Supplementary Note: Sequential Mutation of a Nanobody Against a Bacterial Antibiotic Biosynthesis Monooxygenase

The target was an antibiotic biosynthesis monooxygenase from Bacteria; the sequence used may be one domain of the protein. The binder was a nanobody of 122 residues. Both chains are numbered sequentially from the first residue shown, so the nanobody positions do not follow an antibody numbering scheme.

Target sequence: MNIPKALVRPTLFFGAALALIACHTNPGTQTPQKVRLAKVVIDSTQLESYKKILKEEIEASVQKEPGVLTLYAVFEKERPSHLTILEIYASEEAYQSHIKTPHFLKYKNGTAAMVKALELIDADPLIPGLKIK

Starting design: QVQLQESGGGSVQAGGSLKLSCAASGRTFSIYSIGWFRQAPGQDREFVATITRKGITYYADSVKGRFTISRDNAKNTGYLQMNSLKPEDTAVYYCAAVLFSDDDYTVQEVYWGQGTQVTVSS

Folding the sequences together gives this model.
Amino acid sequence: MNIPKALVRPTLFFGAALALIACHTNPGTQTPQKVRLAKVVIDSTQLESYKKILKEEIEASVQKEPGVLTLYAVFEKERPSHLTILEIYASEEAYQSHIKTPHFLKYKNGTAAMVKALELIDADPLIPGLKIK
Amino acid sequence: QVQLQESGGGSVQAGGSLKLSCAASGRTFSIYSIGWFRQAPGQDREFVATITRKGITYYADSVKGRFTISRDNAKNTGYLQMNSLKPEDTAVYYCAAVLFSDDDYTVQEVYWGQGTQVTVSS
Repeated sequence: MNIPKALVRPTLFFGAALALIACHTNPGTQTPQKVRLAKVVIDSTQLESYKKILKEEIEASVQKEPGVLTLYAVFEKERPSHLTILEIYASEEAYQSHIKTPHFLKYKNGTAAMVKALELIDADPLIPGLKIK
Repeated sequence: QVQLQESGGGSVQAGGSLKLSCAASGRTFSIYSIGWFRQAPGQDREFVATITRKGITYYADSVKGRFTISRDNAKNTGYLQMNSLKPEDTAVYYCAAVLFSDDDYTVQEVYWGQGTQVTVSS
């Protein structure tokens, strides 16, 4: 099942008279963080194999890619084959680099036949600077 | 719709070799990634190797350097060459065919074979 593309978000531009435009740079000219939830359902007969591969991918990504700020995966207690990954990338460019890495591609190609369902939800963080201590 | 048939399983002494085949019928084989998985009794099915439609290969660490995955699109067949076999390689081996979407690498289709037994005795 194809997941629809995220809707284009309106950009608010705080402009005043032309004099302010001449002196002003938009604070958002840097690419904003990319935040996403990946909701995954795994074939229960392959769950431990999936966890091993996912762990390897997450560890490699956070160690080797400064632009991968977190890949925080949690499995539901009542439905252990259901997981959510909170993905935070420093930018869209960091995400595009991430999906071309050998460790990501190994994960994606090695686990594809284990995945029963995948939902990818682009998200806006409430507190972008909040970190796990 | 794709149907997959594994063959080439059997019994072999440790250190021996086997070559598994995965013959596909029903749809054009060349658009699928082909994977091999294995399951020992009482264990989860685990990833062994995959080859993309463009021929790029990925291996589980436990088999890297001993196993080689390949494909022949003209024959609609994937292969797994297994060298230096160990008793720990004893399992039912399954072939899978996976179709990815072009835009975000989501899985659109998965097909499984029925499996072929590989037994490695010490």

The starting design sat on a surface formed by target helices, strands and loops. Its framework covered one side. F37 and W112 rested against target A113, F47 filled a spot beside target I53 and G110, and D44 and R45 hydrogen-bonded to the target stretch T45–E48. D61 formed a salt bridge with target K106, although target E56, of like charge, was also close. In CDR2, T50 met target N109, and Y58 lay across target L105, K106 and N109. In CDR3, V98, F100, V107 and V110 covered the small target residues A112 and A113, while Y105 lay against target K108.

Structures and binding effects alike were computed by a structure prediction model that scored each interface; nothing was measured. Each round mutated the parent sequence, meaning the best-ranked design up to that point.

1. The first round combined Y58F + Y105G. In the parent sequence, CDR2 residue Y58 covered target L105, K106 and N109, and CDR3 residue Y105 lay against target K108. The double mutant was a better predicted binder and became the new parent sequence. F58 kept all three of the tyrosine's contacts, and the backbone of G105 hydrogen-bonded to target K108. The aromatic ring, rather than the hydroxyl, may be what mattered at position 58, but the round did not separate the two mutations.

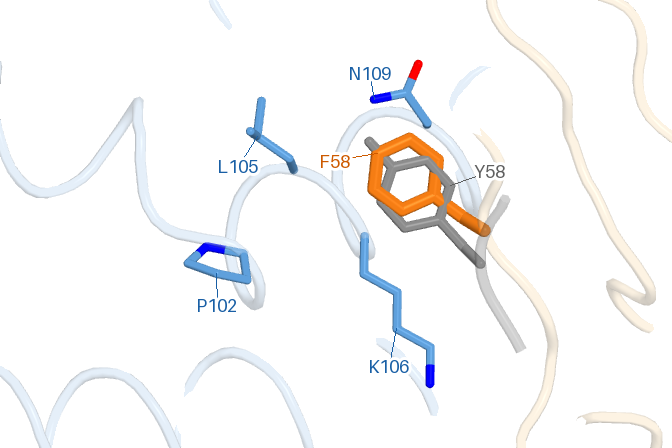
Close-up of Y58F near target residues P102, L105, K106 and N109, with the old side chain in gray, the new one in orange and the target in blue. Only one of the repeated predictions is pictured each time, with dashes for its possible hydrogen bonds; the discussion ignores those that don't recur across predictions.

2. The next round paired G105P + T106I, neighbors in CDR3. G105 made a backbone hydrogen bond to target K108, and T106 had no lasting target contact. The pair ranked worse, and the parent sequence was retained. P105 touched target F104 and K108, but the backbone hydrogen bond was gone, and I106 made only marginal contact with target L118. Loss of that polar link may have outweighed the added nonpolar contact.

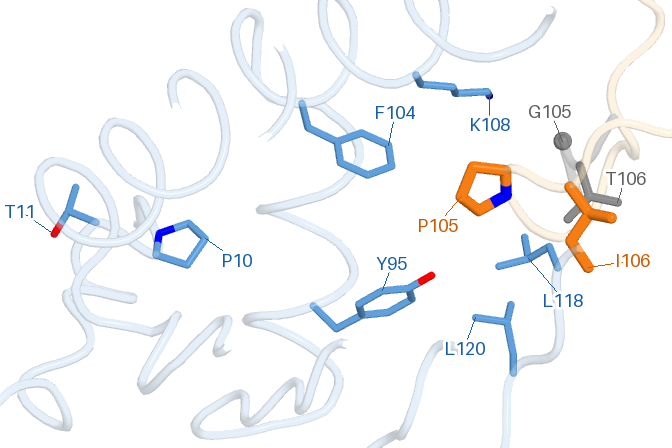
Close-up of G105P + T106I, with target residues including F104, K108, L118 and L120.

3. This round tested F58D + D104N. F58 covered target L105, K106 and N109, whereas D104, in CDR3, had no stable partner on the target. The double mutant was predicted to bind far worse and was not carried forward. The D58 side chain hydrogen-bonded to the backbone of target K106 and stayed against that residue, but its contacts with target L105 and N109 disappeared. N104 reached target I99. Elsewhere, F47 lost target I53, and Y59 lost its backbone hydrogen bond to target K106. A small, charged side chain probably could not replace the aromatic surface, though D104N may have contributed.

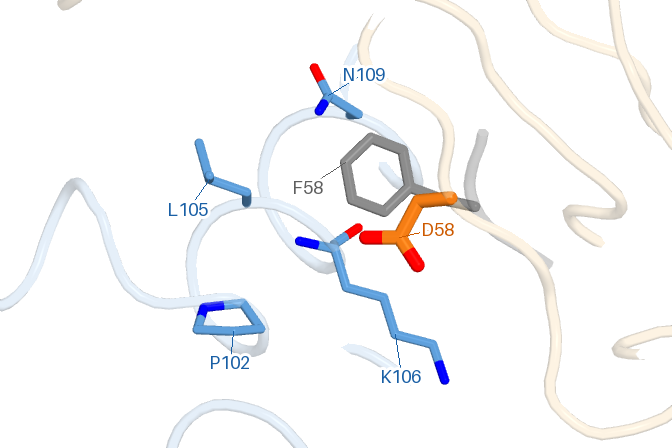
Close-up of F58D beside target residues P102, L105, K106 and N109.

4. F58Q was tested alone, replacing the same CDR2 phenylalanine and its contacts with target L105, K106 and N109. Predicted affinity was lower, so F58 stayed. Q58 still touched target L105 and K106 but no longer N109, and the backbone hydrogen bond from Y59 to target K106 was lost as well. A likely reason is that glutamine, polar and without a ring, covered this patch less well.

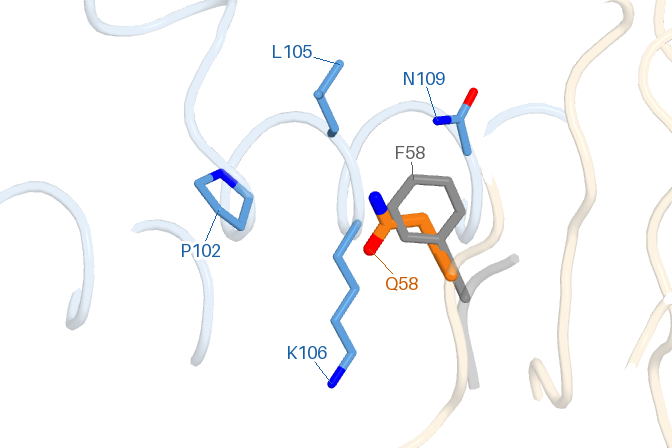
Close-up of F58Q, with target residues P102, L105, K106 and N109 drawn.

5. F58D returned, this time with A96P. F58 held its usual place over target L105, K106 and N109; A96, at the start of CDR3, made slight contact with target A113. The combination ranked far worse, and the parent sequence stood. The model reached no placement it trusted for either new residue, so the contacts could not explain the result or divide it between the two mutations.

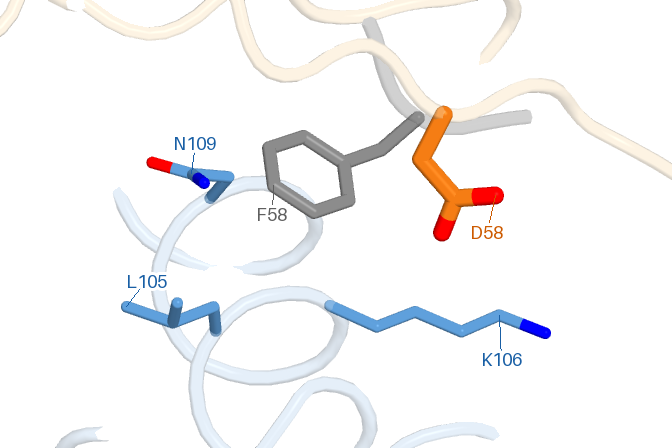
Close-up of F58D, showing target residues L105, K106 and N109.

6. T50R changed a CDR2 residue whose short side chain rested against target N109. The mutant was a far poorer predicted binder and was set aside. No reliable position was predicted for R50, so there were no new contacts to interpret. Arginine is much larger than threonine and carries a charge, and either property may have been poorly tolerated in this space.

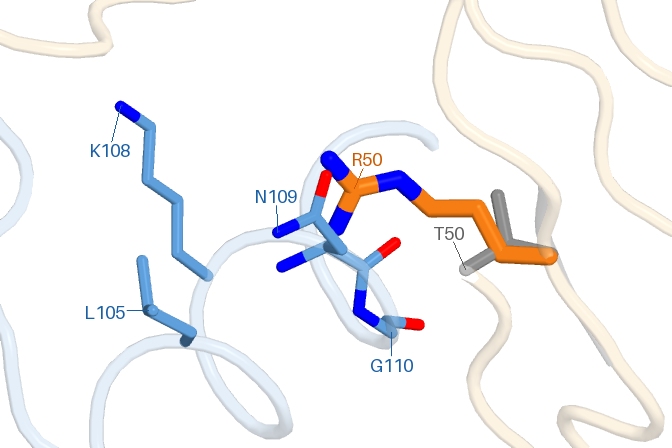
T50R laid onto the earlier design's pose, near target residues L105, K108, N109 and G110.

7. F100V shortened a CDR3 side chain that, in the parent sequence, lay against target K108 and A112. The mutation was expected to reduce affinity, and F100 was kept. V100 had no lasting contact with the target. The smaller side chain probably fell short of the surface that the phenylalanine had covered.

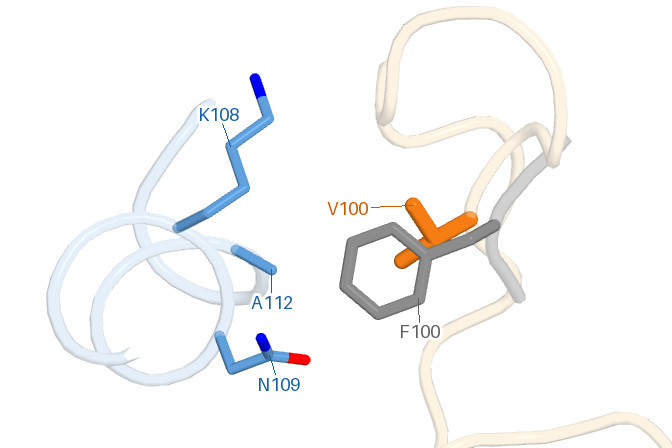
Close-up of F100V with target residues K108, N109 and A112.

8. Y59P altered the CDR2 residue next to F58. Y59 contributed through its backbone, which hydrogen-bonded to target K106. The mutant ranked worse than the parent sequence, which therefore remained in place. P59 made no more than glancing contact with target K106, and the hydrogen bond was absent. Losing this polar link is the simplest explanation.

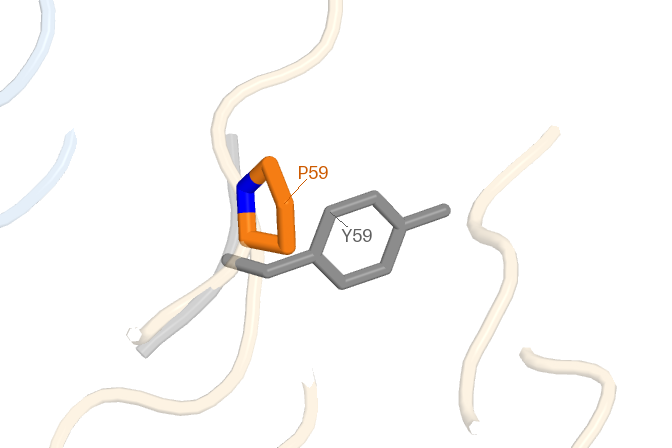
Close-up of Y59P, where no target residue is close enough to be drawn.

9. G105Y + T106S put back the tyrosine of the starting design at position 105 and trimmed its neighbor. G105 made the backbone hydrogen bond to target K108, and T106 had no steady target contact. This pair was a poorer predicted binder and was dropped. Y105 lay against target L105 and K108, but the hydrogen bond was lost, and S106 found no stable partner. The larger aromatic contact apparently did not make up for the missing bond, although the effect of T106S could not be separated.

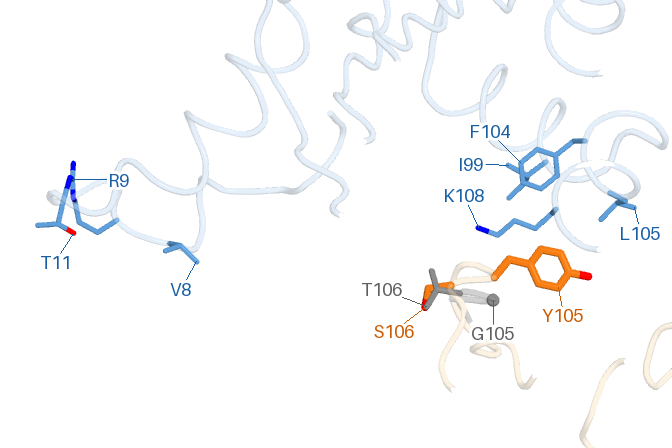
Close-up of G105Y + T106S, with target residues including I99, F104, L105 and K108.

10. F58W + D104Y placed a larger ring at position 58, over target L105, K106 and N109, and an aromatic residue at position 104, which had no steady target contact. Predicted affinity was essentially unchanged, and the parent sequence was kept. W58 retained the earlier contacts and added target P102. Y104 touched target I99, K100 and L105, and the D103 backbone gained a hydrogen bond to target K108. Why these extra contacts brought no predicted gain is not clear from the structure.

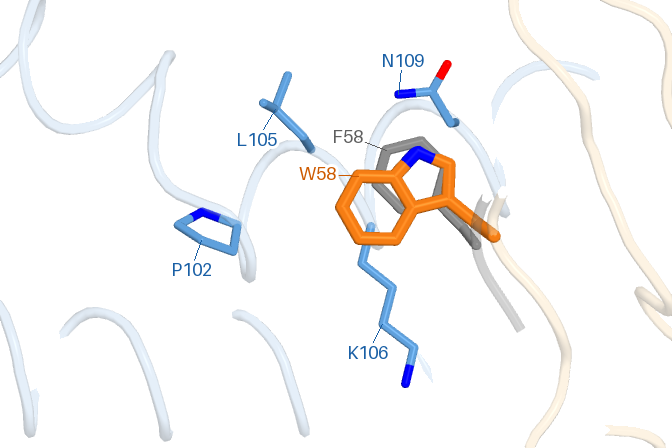
Close-up of F58W among target residues P102, L105, K106 and N109.

11. S101Y enlarged a CDR3 residue that had no lasting contact with the target. The mutant was predicted to bind worse, leaving the parent sequence unchanged. Y101 made no stable contact either. Elsewhere, the D103 backbone hydrogen-bonded to target K108, and D104 came to rest on target L120. These gains do not account for the poorer ranking, which remains unexplained.

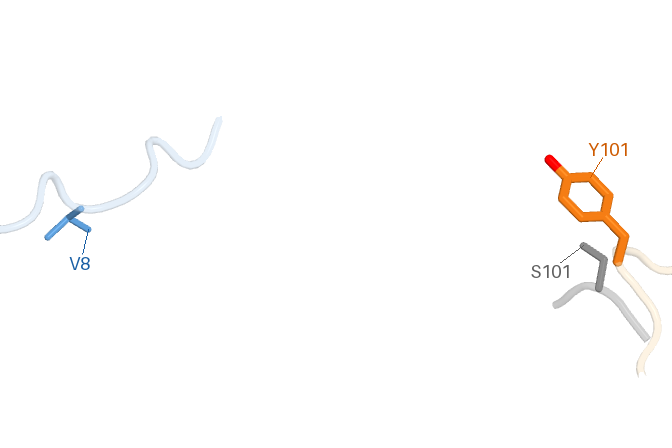
Close-up of S101Y with target residue V8.

12. V107P changed a CDR3 valine that covered target A112. The mutation was expected to enhance affinity, and P107 entered the new parent sequence. P107 touched the same target alanine, so the contacts themselves do not explain the gain. Proline is more rigid than valine and may have helped hold the loop in a suitable shape.

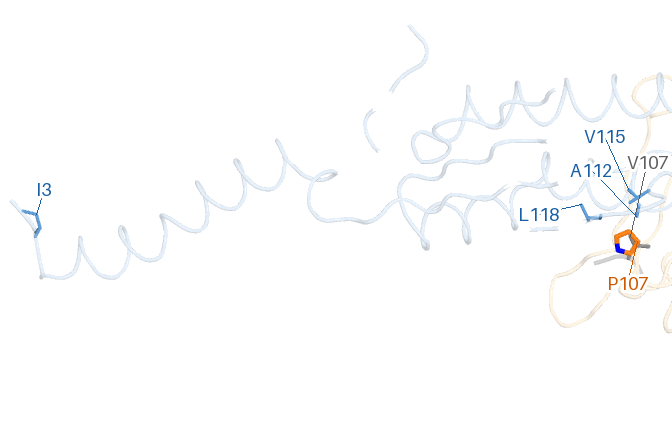
Close-up of V107P, with target residues I3, A112, V115 and L118.

13. S33G + F58E joined CDR1 and CDR2 changes. S33 grazed target N109, while F58 covered target L105, K106 and N109. The double mutant ranked far worse and was not adopted. G33 had no steady target contact, E58 touched only target K106, and R45 lost its backbone hydrogen bond to target S49. The negative charge beside the lysine evidently did not offset the lost contacts, of which the missing aromatic surface may be the most important. The share due to S33G is unknown.

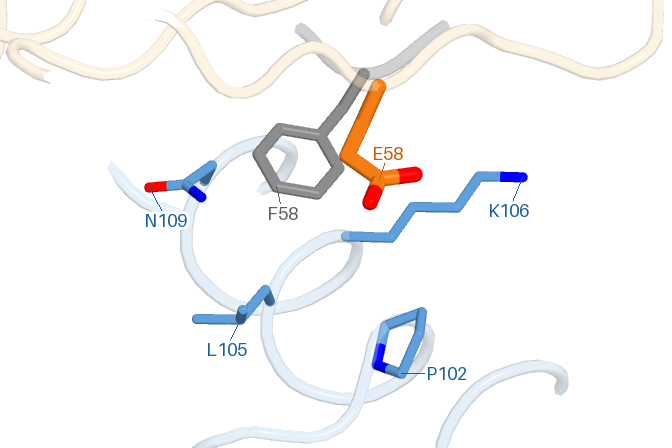
Close-up of F58E near target residues P102, L105, K106 and N109.

14. F58L + P107M replaced the CDR2 phenylalanine over target L105, K106 and N109 and the CDR3 proline against target A112. Predicted affinity was far lower, and both parent residues were retained. Neither L58 nor M107 was placed with confidence, so no contacts could be compared. Leucine is nonpolar but lacks a ring, which may have counted against it; the part played by P107M cannot be told apart.

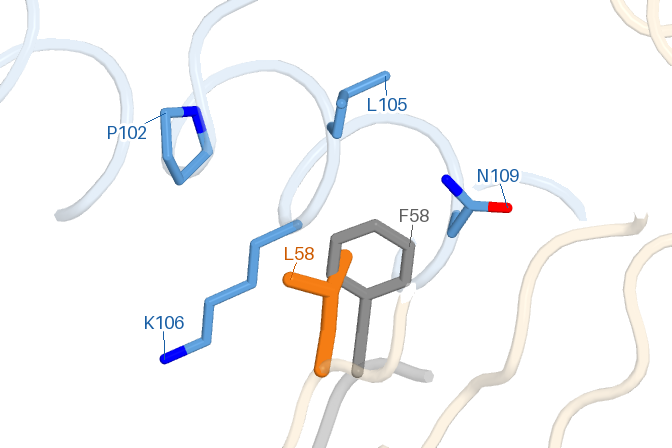
Close-up of F58L, with target residues P102, L105, K106 and N109.

15. V98I added a little bulk to a CDR3 side chain resting on target A112 and A113. The result was a poorer predicted binder, and V98 was kept. I98 touched the same two alanines, but F37 lost its contact with target M114. The larger side chain may have slightly disturbed a closely fitted region.

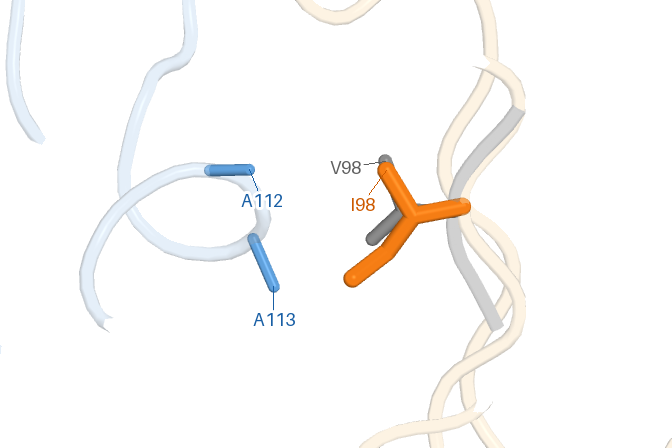
Close-up of V98I over target residues A112 and A113.

16. F100Y + V110Y changed two CDR3 residues: F100, against target K108 and A112, and V110, against target A113. The pair was predicted to bind far worse, and the parent sequence was left as it stood. Neither tyrosine was given a dependable position. Added bulk at V110 and an added hydroxyl at F100 may both have been unfavorable, but the round did not distinguish them.

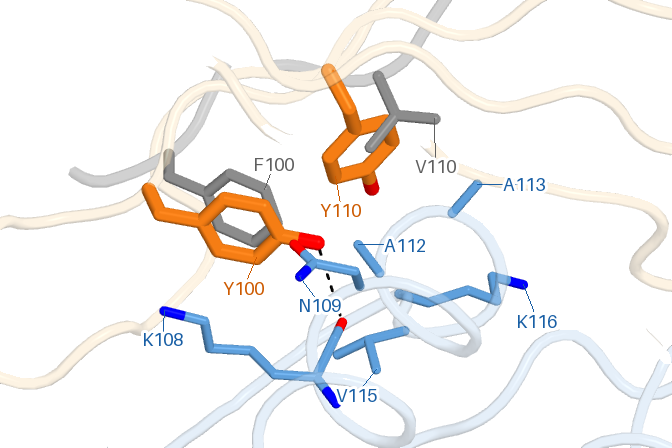
Close-up of F100Y + V110Y, with target residues including K108, A112, A113 and V115.

The best design overall carried Y58F, Y105G and V107P, and ranked far better than the starting design.

Final design: QVQLQESGGGSVQAGGSLKLSCAASGRTFSIYSIGWFRQAPGQDREFVATITRKGITFYADSVKGRFTISRDNAKNTGYLQMNSLKPEDTAVYYCAAVLFSDDDGTPQEVYWGQGTQVTVSS

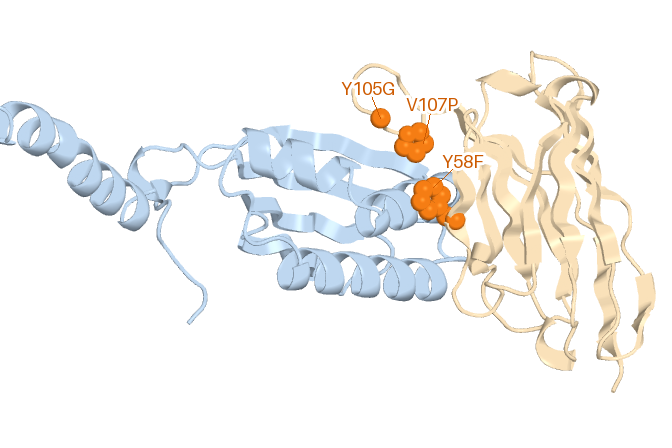
The whole final complex, with the target in pale blue, the binder in pale orange and the side chains that differ from the start as orange spheres.

Taken together, the predictions favored an aromatic residue at position 58, over target L105, K106 and N109. Phenylalanine served well and tryptophan, in a pair, held level; glutamine alone was worse. Aspartate, glutamate and leucine ranked far worse, but always beside a second mutation. At position 59, the backbone hydrogen bond to target K106 was worth keeping, and proline was best avoided. Position 50 favored a small side chain such as threonine over arginine.

In CDR3, the target's alanine-rich helix favored modest nonpolar side chains. Valine was preferred to isoleucine at position 98, and phenylalanine to valine at position 100. Valine also seemed suitable at position 110, though its tyrosine replacement was tested only in a pair. Proline was favored at position 107, yet it did not help at 59, nor in the pairs that placed it at 96 or 105. Glycine at 105 appeared useful for its backbone hydrogen bond to target K108, with the caveat that every change there came with another.

The framework contacts of F37, D44, R45, F47, D61 and W112 persisted in the final design. None was mutated, so keeping them is a cautious choice rather than a tested rule. More contact did not reliably mean a better prediction: an addition was most worth considering when it left the existing aromatic, small nonpolar and backbone contacts intact.